# Designing a minibinder against a DUF3221 domain-containing protein

An exposed tyrosine, lying on a β-strand close to an isoleucine, was the landmark of the site on the target, a DUF3221 domain-containing protein from Eubacteriales. Charged side chains and loops surrounded it, and an 85-residue minibinder laid two helices across this surface.

Target sequence: MDYIIEHEPSITGIVEKVEENFIMIYINTEGYPNGASCKVSLDVENDDSYTDVSVGDEVVVYYNGEIAESAPLQINTVYGITLKTPANRDIE

Starting binder sequence: SEEEREERIIRTINMYGALLLRKKKEIEEARNEGKKEEEKELREEFKAILKGAERATEKAIEKSESEEFKEILRQRLADILAELQ

Predicted starting complex, target first:
């Protein structure tokens, strides 16, 4: 993860849906100023970084820099996903 | 810089607001079409996203040393909640 965080492109989004093989995130970056839904493929070799995400989490997705311009958008090569603001993580 | 951090925080909260409005519209559509299972799923997603918005705002308030920015955050969340009604 440290190399990926330091060297790979990333995008921040809010998890709107969690499925077995993908998540949907909502993004609002300069390329998508009105917001867009993005399908983020989950790679089973890297599943430890996805198993803790829940709807409502703010996450950072590290990827190869390619976003497929479909509806919804797609990120098909994901290196990792980190939690930035977990909705439920600090429940005590 | 501090201004850049505050701007990113507001952007995140605005993203939550925009997503909540979209979910509200989807819930209303599902209700009007009689799609009860879809409506139930959407309401659960809405609640989770709303909790995320409240948590992110609360954490930003706790971390801020600016009483002015804390008030901006409280007002922004209040505006989002009012728009959802």
């Amino acid at each position: 993860m440290d190399y990926i965080i330091e060297h790979e492109p990333s995008i921040t989004g809010i998890v709107e849906k969690v499925e077995e093989n993908f998540i949907m995130i909502y993004i609002n970056t300069e390329g998508y100023p009105n917001g867009a839904s993005c399908k983020v493929s989950l790679d089973v070799e890297n599943d430890d970084s996805y198993t803790d995400v829940s709807v409502g989490d703010e996450v950072v997705v590290y990827y190869n820099g390619e976003i497929a311009e479909s509806a919804p958008l797609q990120i098909n090569t994901v290196y990792g996903i980190t939690l930035k603001t977990p909705a439920n993580r600090d429940i005590e | 810089s501090e201004e850049e951090r505050e701007e990113r925080i507001i952007r995140t909260i605005n993203m939550y607001g925009a997503l909540l409005l979209r979910k509200k519209k989807e819930i209303e559509e599902a209700r009007n079409e009689g799609k009860k299972e879809e409506e139930k799923e959407l309401r659960e997603e809405f609640k989770a996203i709303l909790k995320g918005a409240e948590r992110a705002t609360e954490k930003a308030i706790e971390k801020s040393e600016s009483e002015e920015f804390k008030e901006i955050l409280r007002q922004r969340l209040a505006d989002i909640l009012a728009e959802l009604q």

All structures and binding changes here came from computational prediction, and none was measured.

On the binder's first helix, Met15, Tyr16, Ala18 and Leu19 covered the patch formed by target Ile14 and Tyr26. On the second, Ala48 and Ile49 rested against target Val55, while Glu41 and Glu45 paired with target Lys17. Each candidate carried one replacement in the binder and was compared with the baseline, the best design up to that point.

## The first helix and the target's strands

The replacement p.Tyr16His changed a tyrosine that lay against target Ile14 and hydrogen-bonded to the backbone of target Gly56. Once it was introduced, the predicted interaction weakened sharply. Histidine still reached Ile14, but the hydrogen bond disappeared, as did the salt bridge from binder Glu41 to target Lys17. The shorter side chain probably could not span the distance to the backbone.

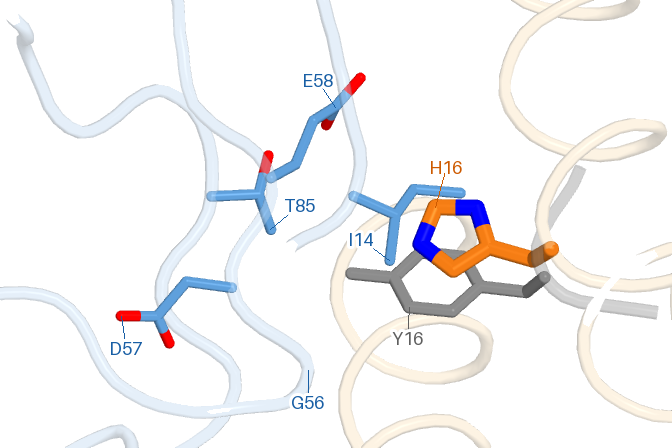
Binder p.Tyr16His, with the old side chain in gray, the new one in orange, and target residues including Ile14 and Gly56 in blue. These views use one predicted model apiece and draw its polar contacts as dashes; the description keeps to bonds found in a majority of the models.

In p.Arg11Gln, glutamine replaced an arginine that only grazed target Asn28. Against the baseline, predicted binding was better, and Gln11 was carried forward. It settled against Asn28, perhaps because a shorter, neutral amide fitted beside that residue more easily than a long, charged side chain.

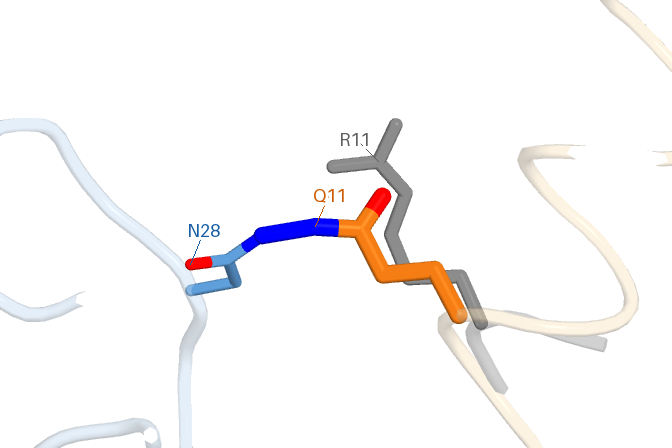
Binder p.Arg11Gln beside target Asn28.

The candidate p.Tyr16Ser exchanged the tyrosine contacting target Ile14 and Gly56 for a small side chain that also bears a hydroxyl. The binder's modelled hold was far weaker. Serine hardly reached Ile14 and made no bond to Gly56, and a new contact between binder Ile49 and Gly56 did not compensate. Taken with the histidine result, this suggested that tyrosine supplied both a packing surface and a hydroxyl at a suitable distance.

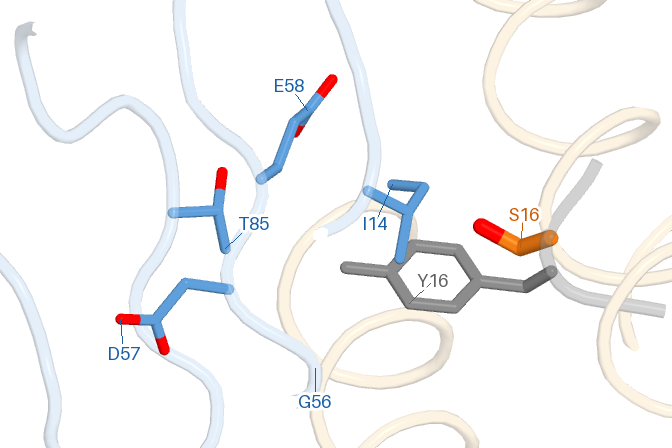
Binder p.Tyr16Ser with target Ile14, Gly56 and their neighbors.

## The second helix and the target's loops

The replacement p.Ala48Gly removed a methyl group that rested on target Val55. On balance, predicted binding was unaffected, and alanine stayed. Glycine merely brushed target Val55, Gly56 and Ala87, so the methyl contact apparently contributed little.

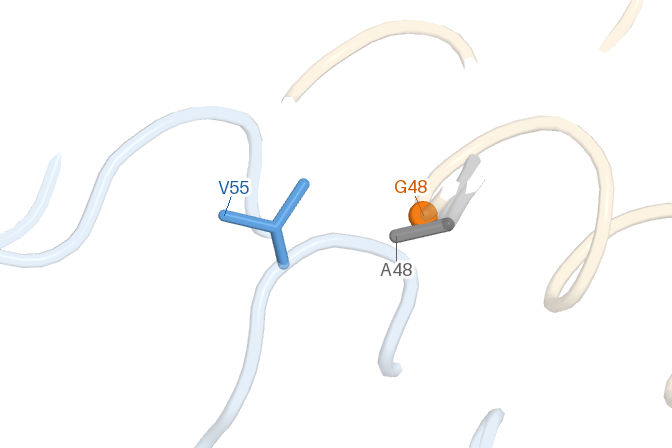
Binder p.Ala48Gly next to target Val55.

In p.Arg55Asn, the original binder arginine lay against target Arg89 and Glu92, close to the former's like charge and salt-bridged to the latter. The variant's predicted grip was about as tight as before, and it was not adopted. Asparagine kept contact with Arg89 and hydrogen-bonded to the backbone of target Pro86, while binder Glu62 gained a salt bridge to Arg89. These gains may have offset the lost pairing with Glu92.

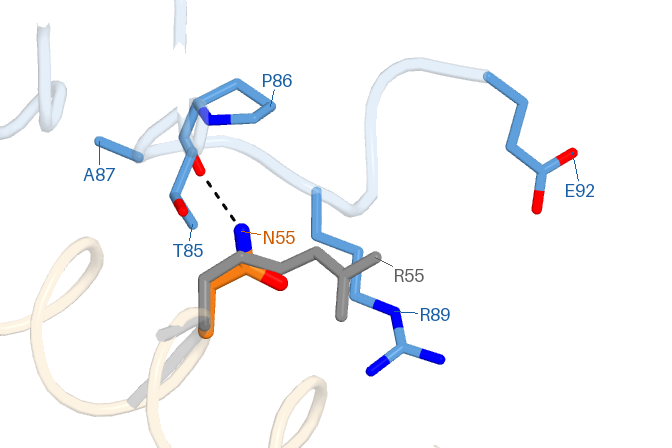
Binder p.Arg55Asn among target residues including Pro86, Arg89 and Glu92.

## The hydrophobic center

The candidate p.Leu19Phe put an aromatic ring where leucine had nestled among target Ile14, Glu16 and Tyr26. With this replacement, the complex was expected to be much less stable. Phenylalanine touched the same three residues, but binder Glu45 lost its salt bridge to target Lys17, and binder Ile49 came off target Val55. Binder Arg55 also moved away from the like charge of target Arg89. The rigid, bulky ring probably disturbed how the second helix was seated.

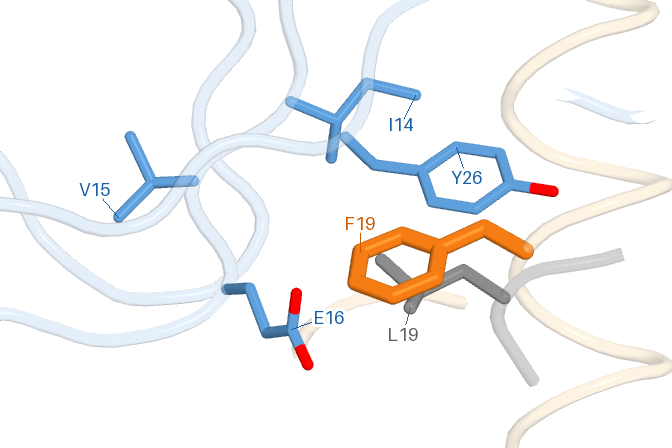
Binder p.Leu19Phe with target Ile14, Val15, Glu16 and Tyr26.

The replacement p.Ile49Ala shortened a side chain that leaned on target Val55. Once it was made, the computed interaction weakened greatly. Alanine lost Val55 and only skimmed target Gly56, suggesting that isoleucine's nonpolar bulk was needed to bridge the gap to this loop.

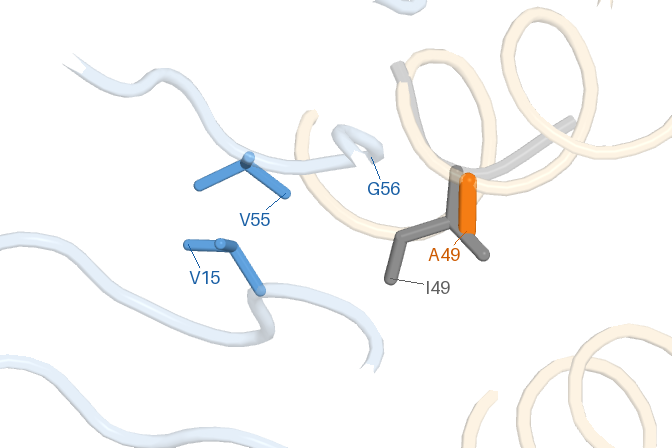
Binder p.Ile49Ala with target Val15, Val55 and Gly56.

In p.Leu19Met, methionine took over from the leucine lying on target Ile14, Glu16 and Tyr26. Predicted binding was equivalent to the baseline, which kept leucine. Methionine preserved all three contacts. Unlike phenylalanine, a flexible chain of roughly leucine's size could presumably adapt to the available space.

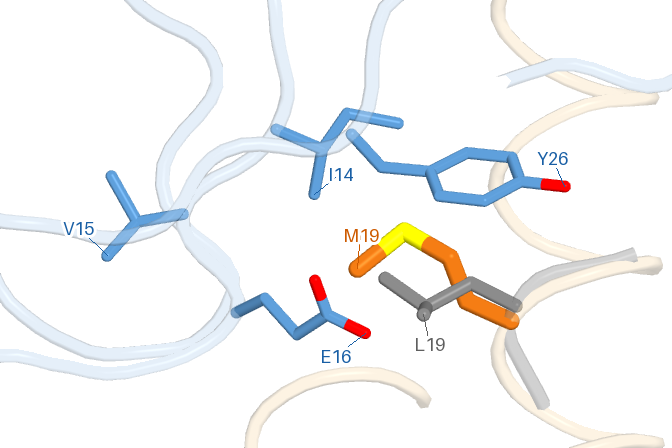
Binder p.Leu19Met with target Ile14, Val15, Glu16 and Tyr26.

## The rim of the site

The candidate p.Ala56Lys changed a binder alanine that had only slight contact with target Thr85. The binder's predicted hold was stronger, and Lys56 joined Gln11 in the baseline. Lysine lay along Thr85 and formed a salt bridge with target Glu58. Both parts of the side chain probably helped, the hydrocarbon stem providing packing and the positive tip meeting an acid beyond alanine's reach.

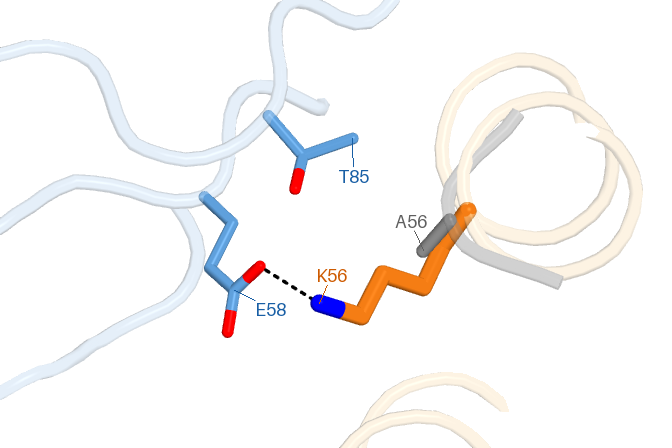
Binder p.Ala56Lys with target Glu58 and Thr85.

Next, p.Lys56Phe replaced that lysine, with its contacts to target Glu58 and Thr85, by an uncharged ring. The predicted result was poorer binding, so lysine remained. Phenylalanine touched both residues but could not form a salt bridge. Packing was also lost between binder Thr12 and Glu58, and between binder Lys51 and target Ala87. Bulk alone seemed unable to substitute for complementary charge.

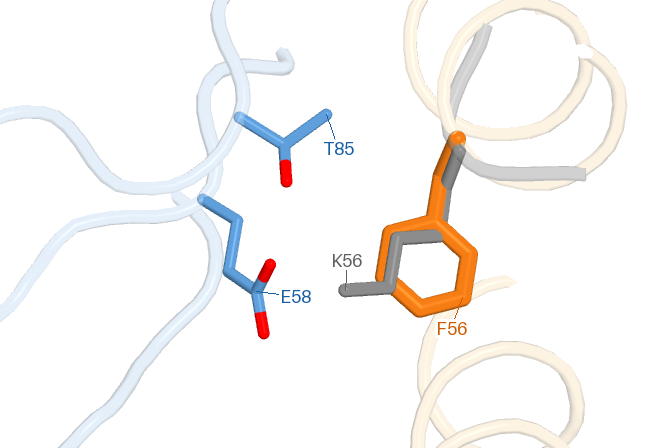
Binder p.Lys56Phe with target Glu58 and Thr85.

The replacement p.Glu41Lys reversed the charge of a residue that paired with target Lys17 and sat near the like charge of target Glu19. The modelled grip was neither appreciably tighter nor looser, and glutamate stayed. The new lysine paired with Glu19 and sat near Lys17, so either residue apparently faced one attraction and one repulsion.

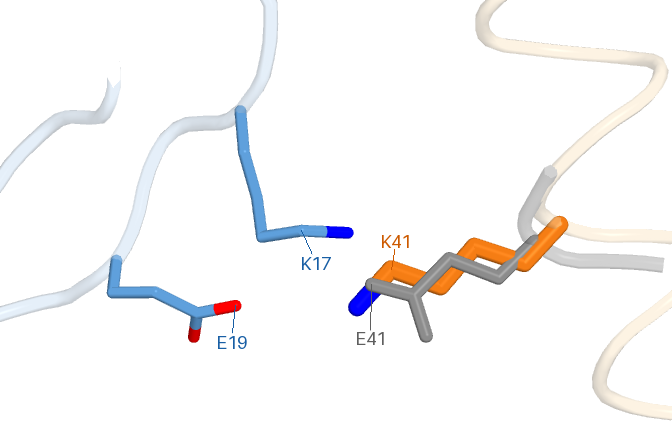
Binder p.Glu41Lys with target Lys17 and Glu19.

In p.Lys51Arg, one basic residue replaced another that had rested on target Ala87. The complex was expected to be about as stable as before, and lysine was retained. Arginine made only glancing contact with Ala87, which suggested that close packing there mattered little.

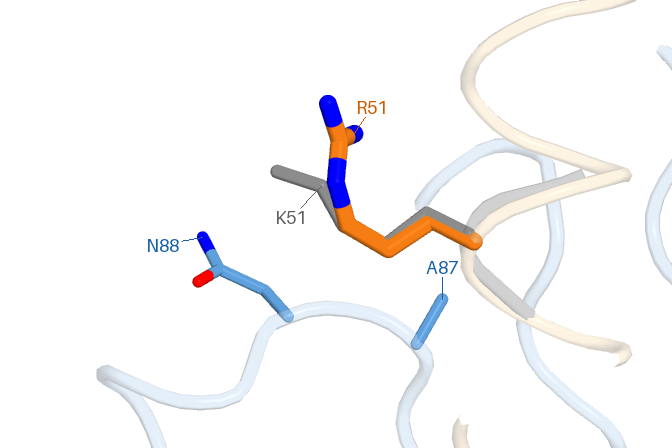
Binder p.Lys51Arg beside target Ala87 and Asn88.

## Around target Val55 and Tyr26

The replacement p.Ala48Gly was tried again, now with Lys56 present, removing the methyl group that met target Val55. The predicted interaction persisted essentially unaltered, and the baseline stood. Glycine again skimmed target Val55, Gly56 and Ala87, and binder Thr12 lost its packing against target Glu58. Neither lost contact appeared essential.

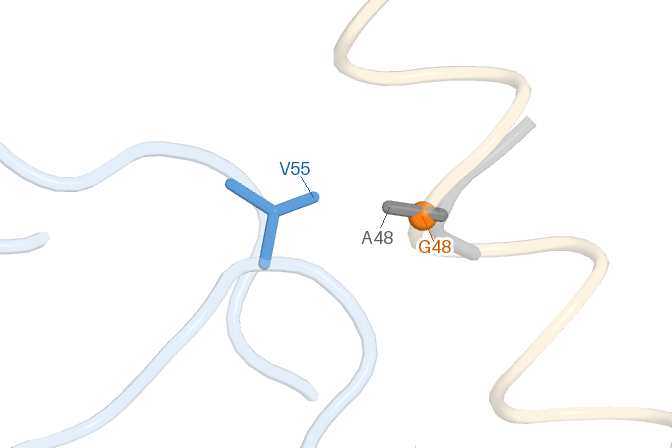
Binder p.Ala48Gly with target Val55.

The candidate p.Leu19Met also revisited a position on this baseline, that of the leucine contacting target Ile14, Glu16 and Tyr26. The computed comparison showed equivalent binding, so leucine stayed. Methionine held the same partners and binder Met15 regained contact with Ile14, consistent with a site that accepted either nonaromatic side chain.

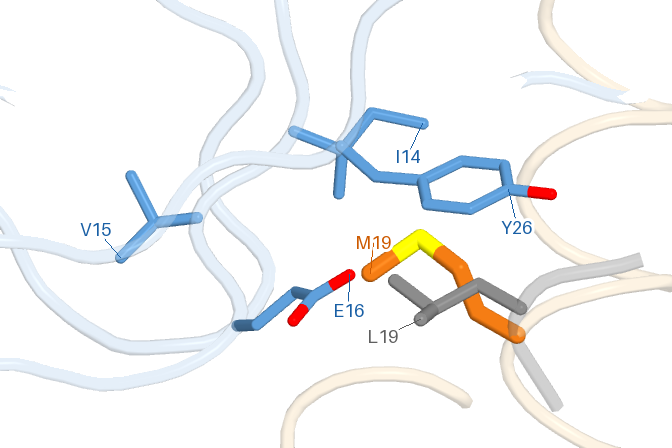
Binder p.Leu19Met among target Ile14, Val15, Glu16 and Tyr26.

## The second helix at target Lys17 and Val55

The replacement p.Glu41Asp shortened the acid that was bridged to target Lys17, near target Glu19. The binder's predicted hold was essentially unchanged, and the candidate was not adopted. Aspartate had no consistent contact with the target, implying that the original attraction and repulsion together were worth little.

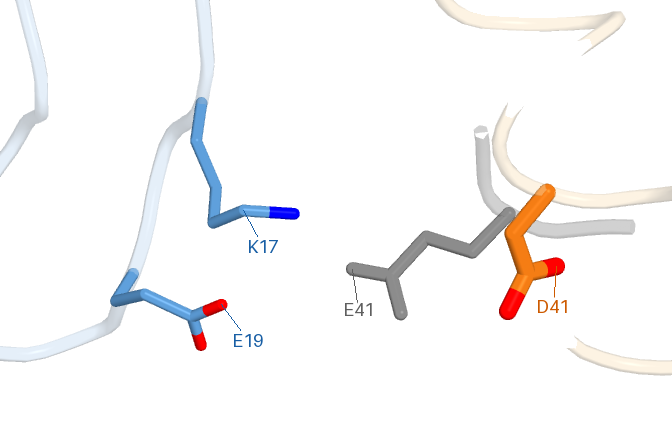
Binder p.Glu41Asp with target Lys17 and Glu19.

In p.Ile49Arg, a long, charged side chain replaced the isoleucine against target Val55. The prediction was for much poorer binding. The variant could not be placed reliably on the target, so its contacts offered no explanation. A charge was plausibly ill suited to this nonpolar spot, just as alanine had seemed too small.

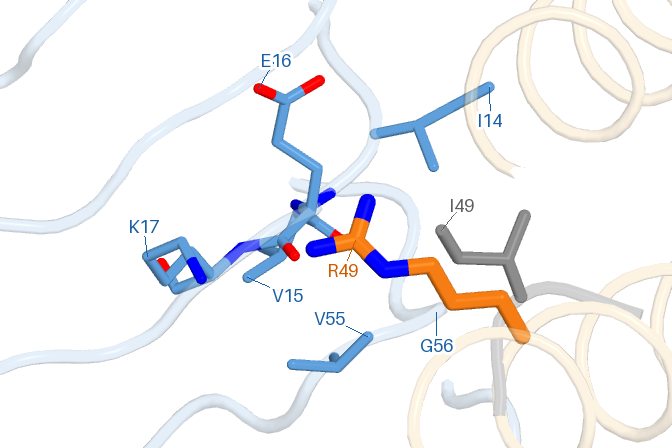
Binder p.Ile49Arg laid onto the baseline's pose, with target residues including Val55 and Gly56.

The candidate p.Glu41Arg placed arginine where glutamate had paired with target Lys17 beside target Glu19. The complex was expected to remain about as stable, and the baseline was kept. Arginine found no lasting partner, and binder Glu45 also lost its bridge to Lys17. Both salt bridges to this lysine therefore seemed dispensable.

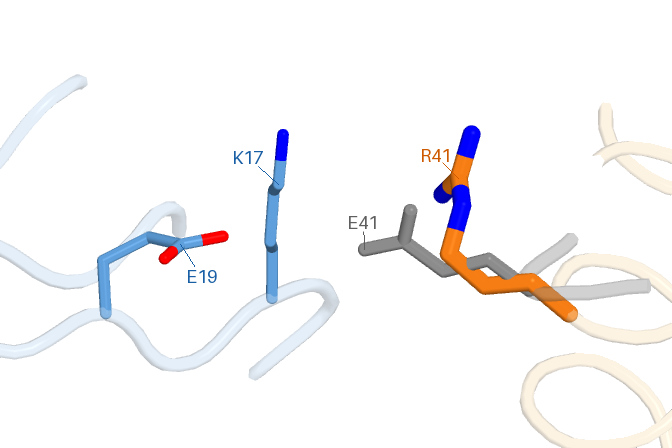
Binder p.Glu41Arg with target Lys17 and Glu19.

## The interface as a whole

The best design carried p.Arg11Gln/p.Ala56Lys. Its predicted binding was far better than that of the starting binder, and its interface was modelled with confidence.

Final binder sequence: SEEEREERIIQTINMYGALLLRKKKEIEEARNEGKKEEEKELREEFKAILKGAERKTEKAIEKSESEEFKEILRQRLADILAELQ

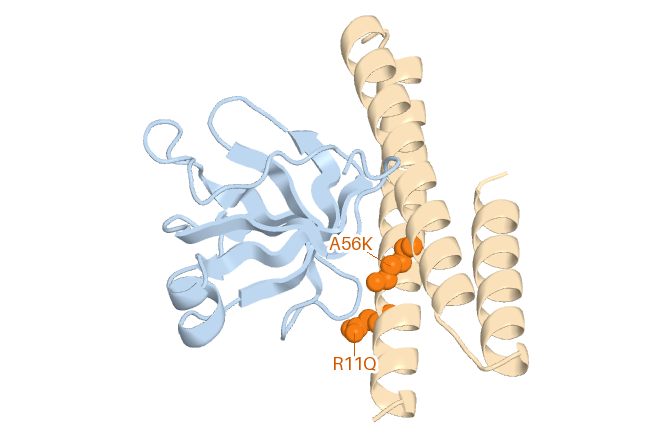
The final complex, with the target in pale blue, the binder in pale orange, and the side chains from p.Arg11Gln/p.Ala56Lys as orange spheres.

The predictions favored a binder built around three anchors: tyrosine at position 16 to cover target Ile14 and reach the Gly56 backbone, leucine or methionine at 19 against target Ile14, Glu16 and Tyr26, and a substantial nonpolar side chain, here isoleucine, at 49 against target Val55. Binder Thr12, Met15 and Arg22 also contacted the target but were never varied.

At the rim, the predictions favored lysine at binder position 56, facing target Glu58. They also preferred glutamine to arginine at 11, although its packing against target Asn28 was not evident in the final model. Binder positions 41, 48, 51 and 55 tolerated the replacements tried, without clear gain. The choices to avoid were shorter side chains at 16, a bulky ring at 19, a very small or positively charged residue at 49, and an uncharged ring in place of the lysine at 56.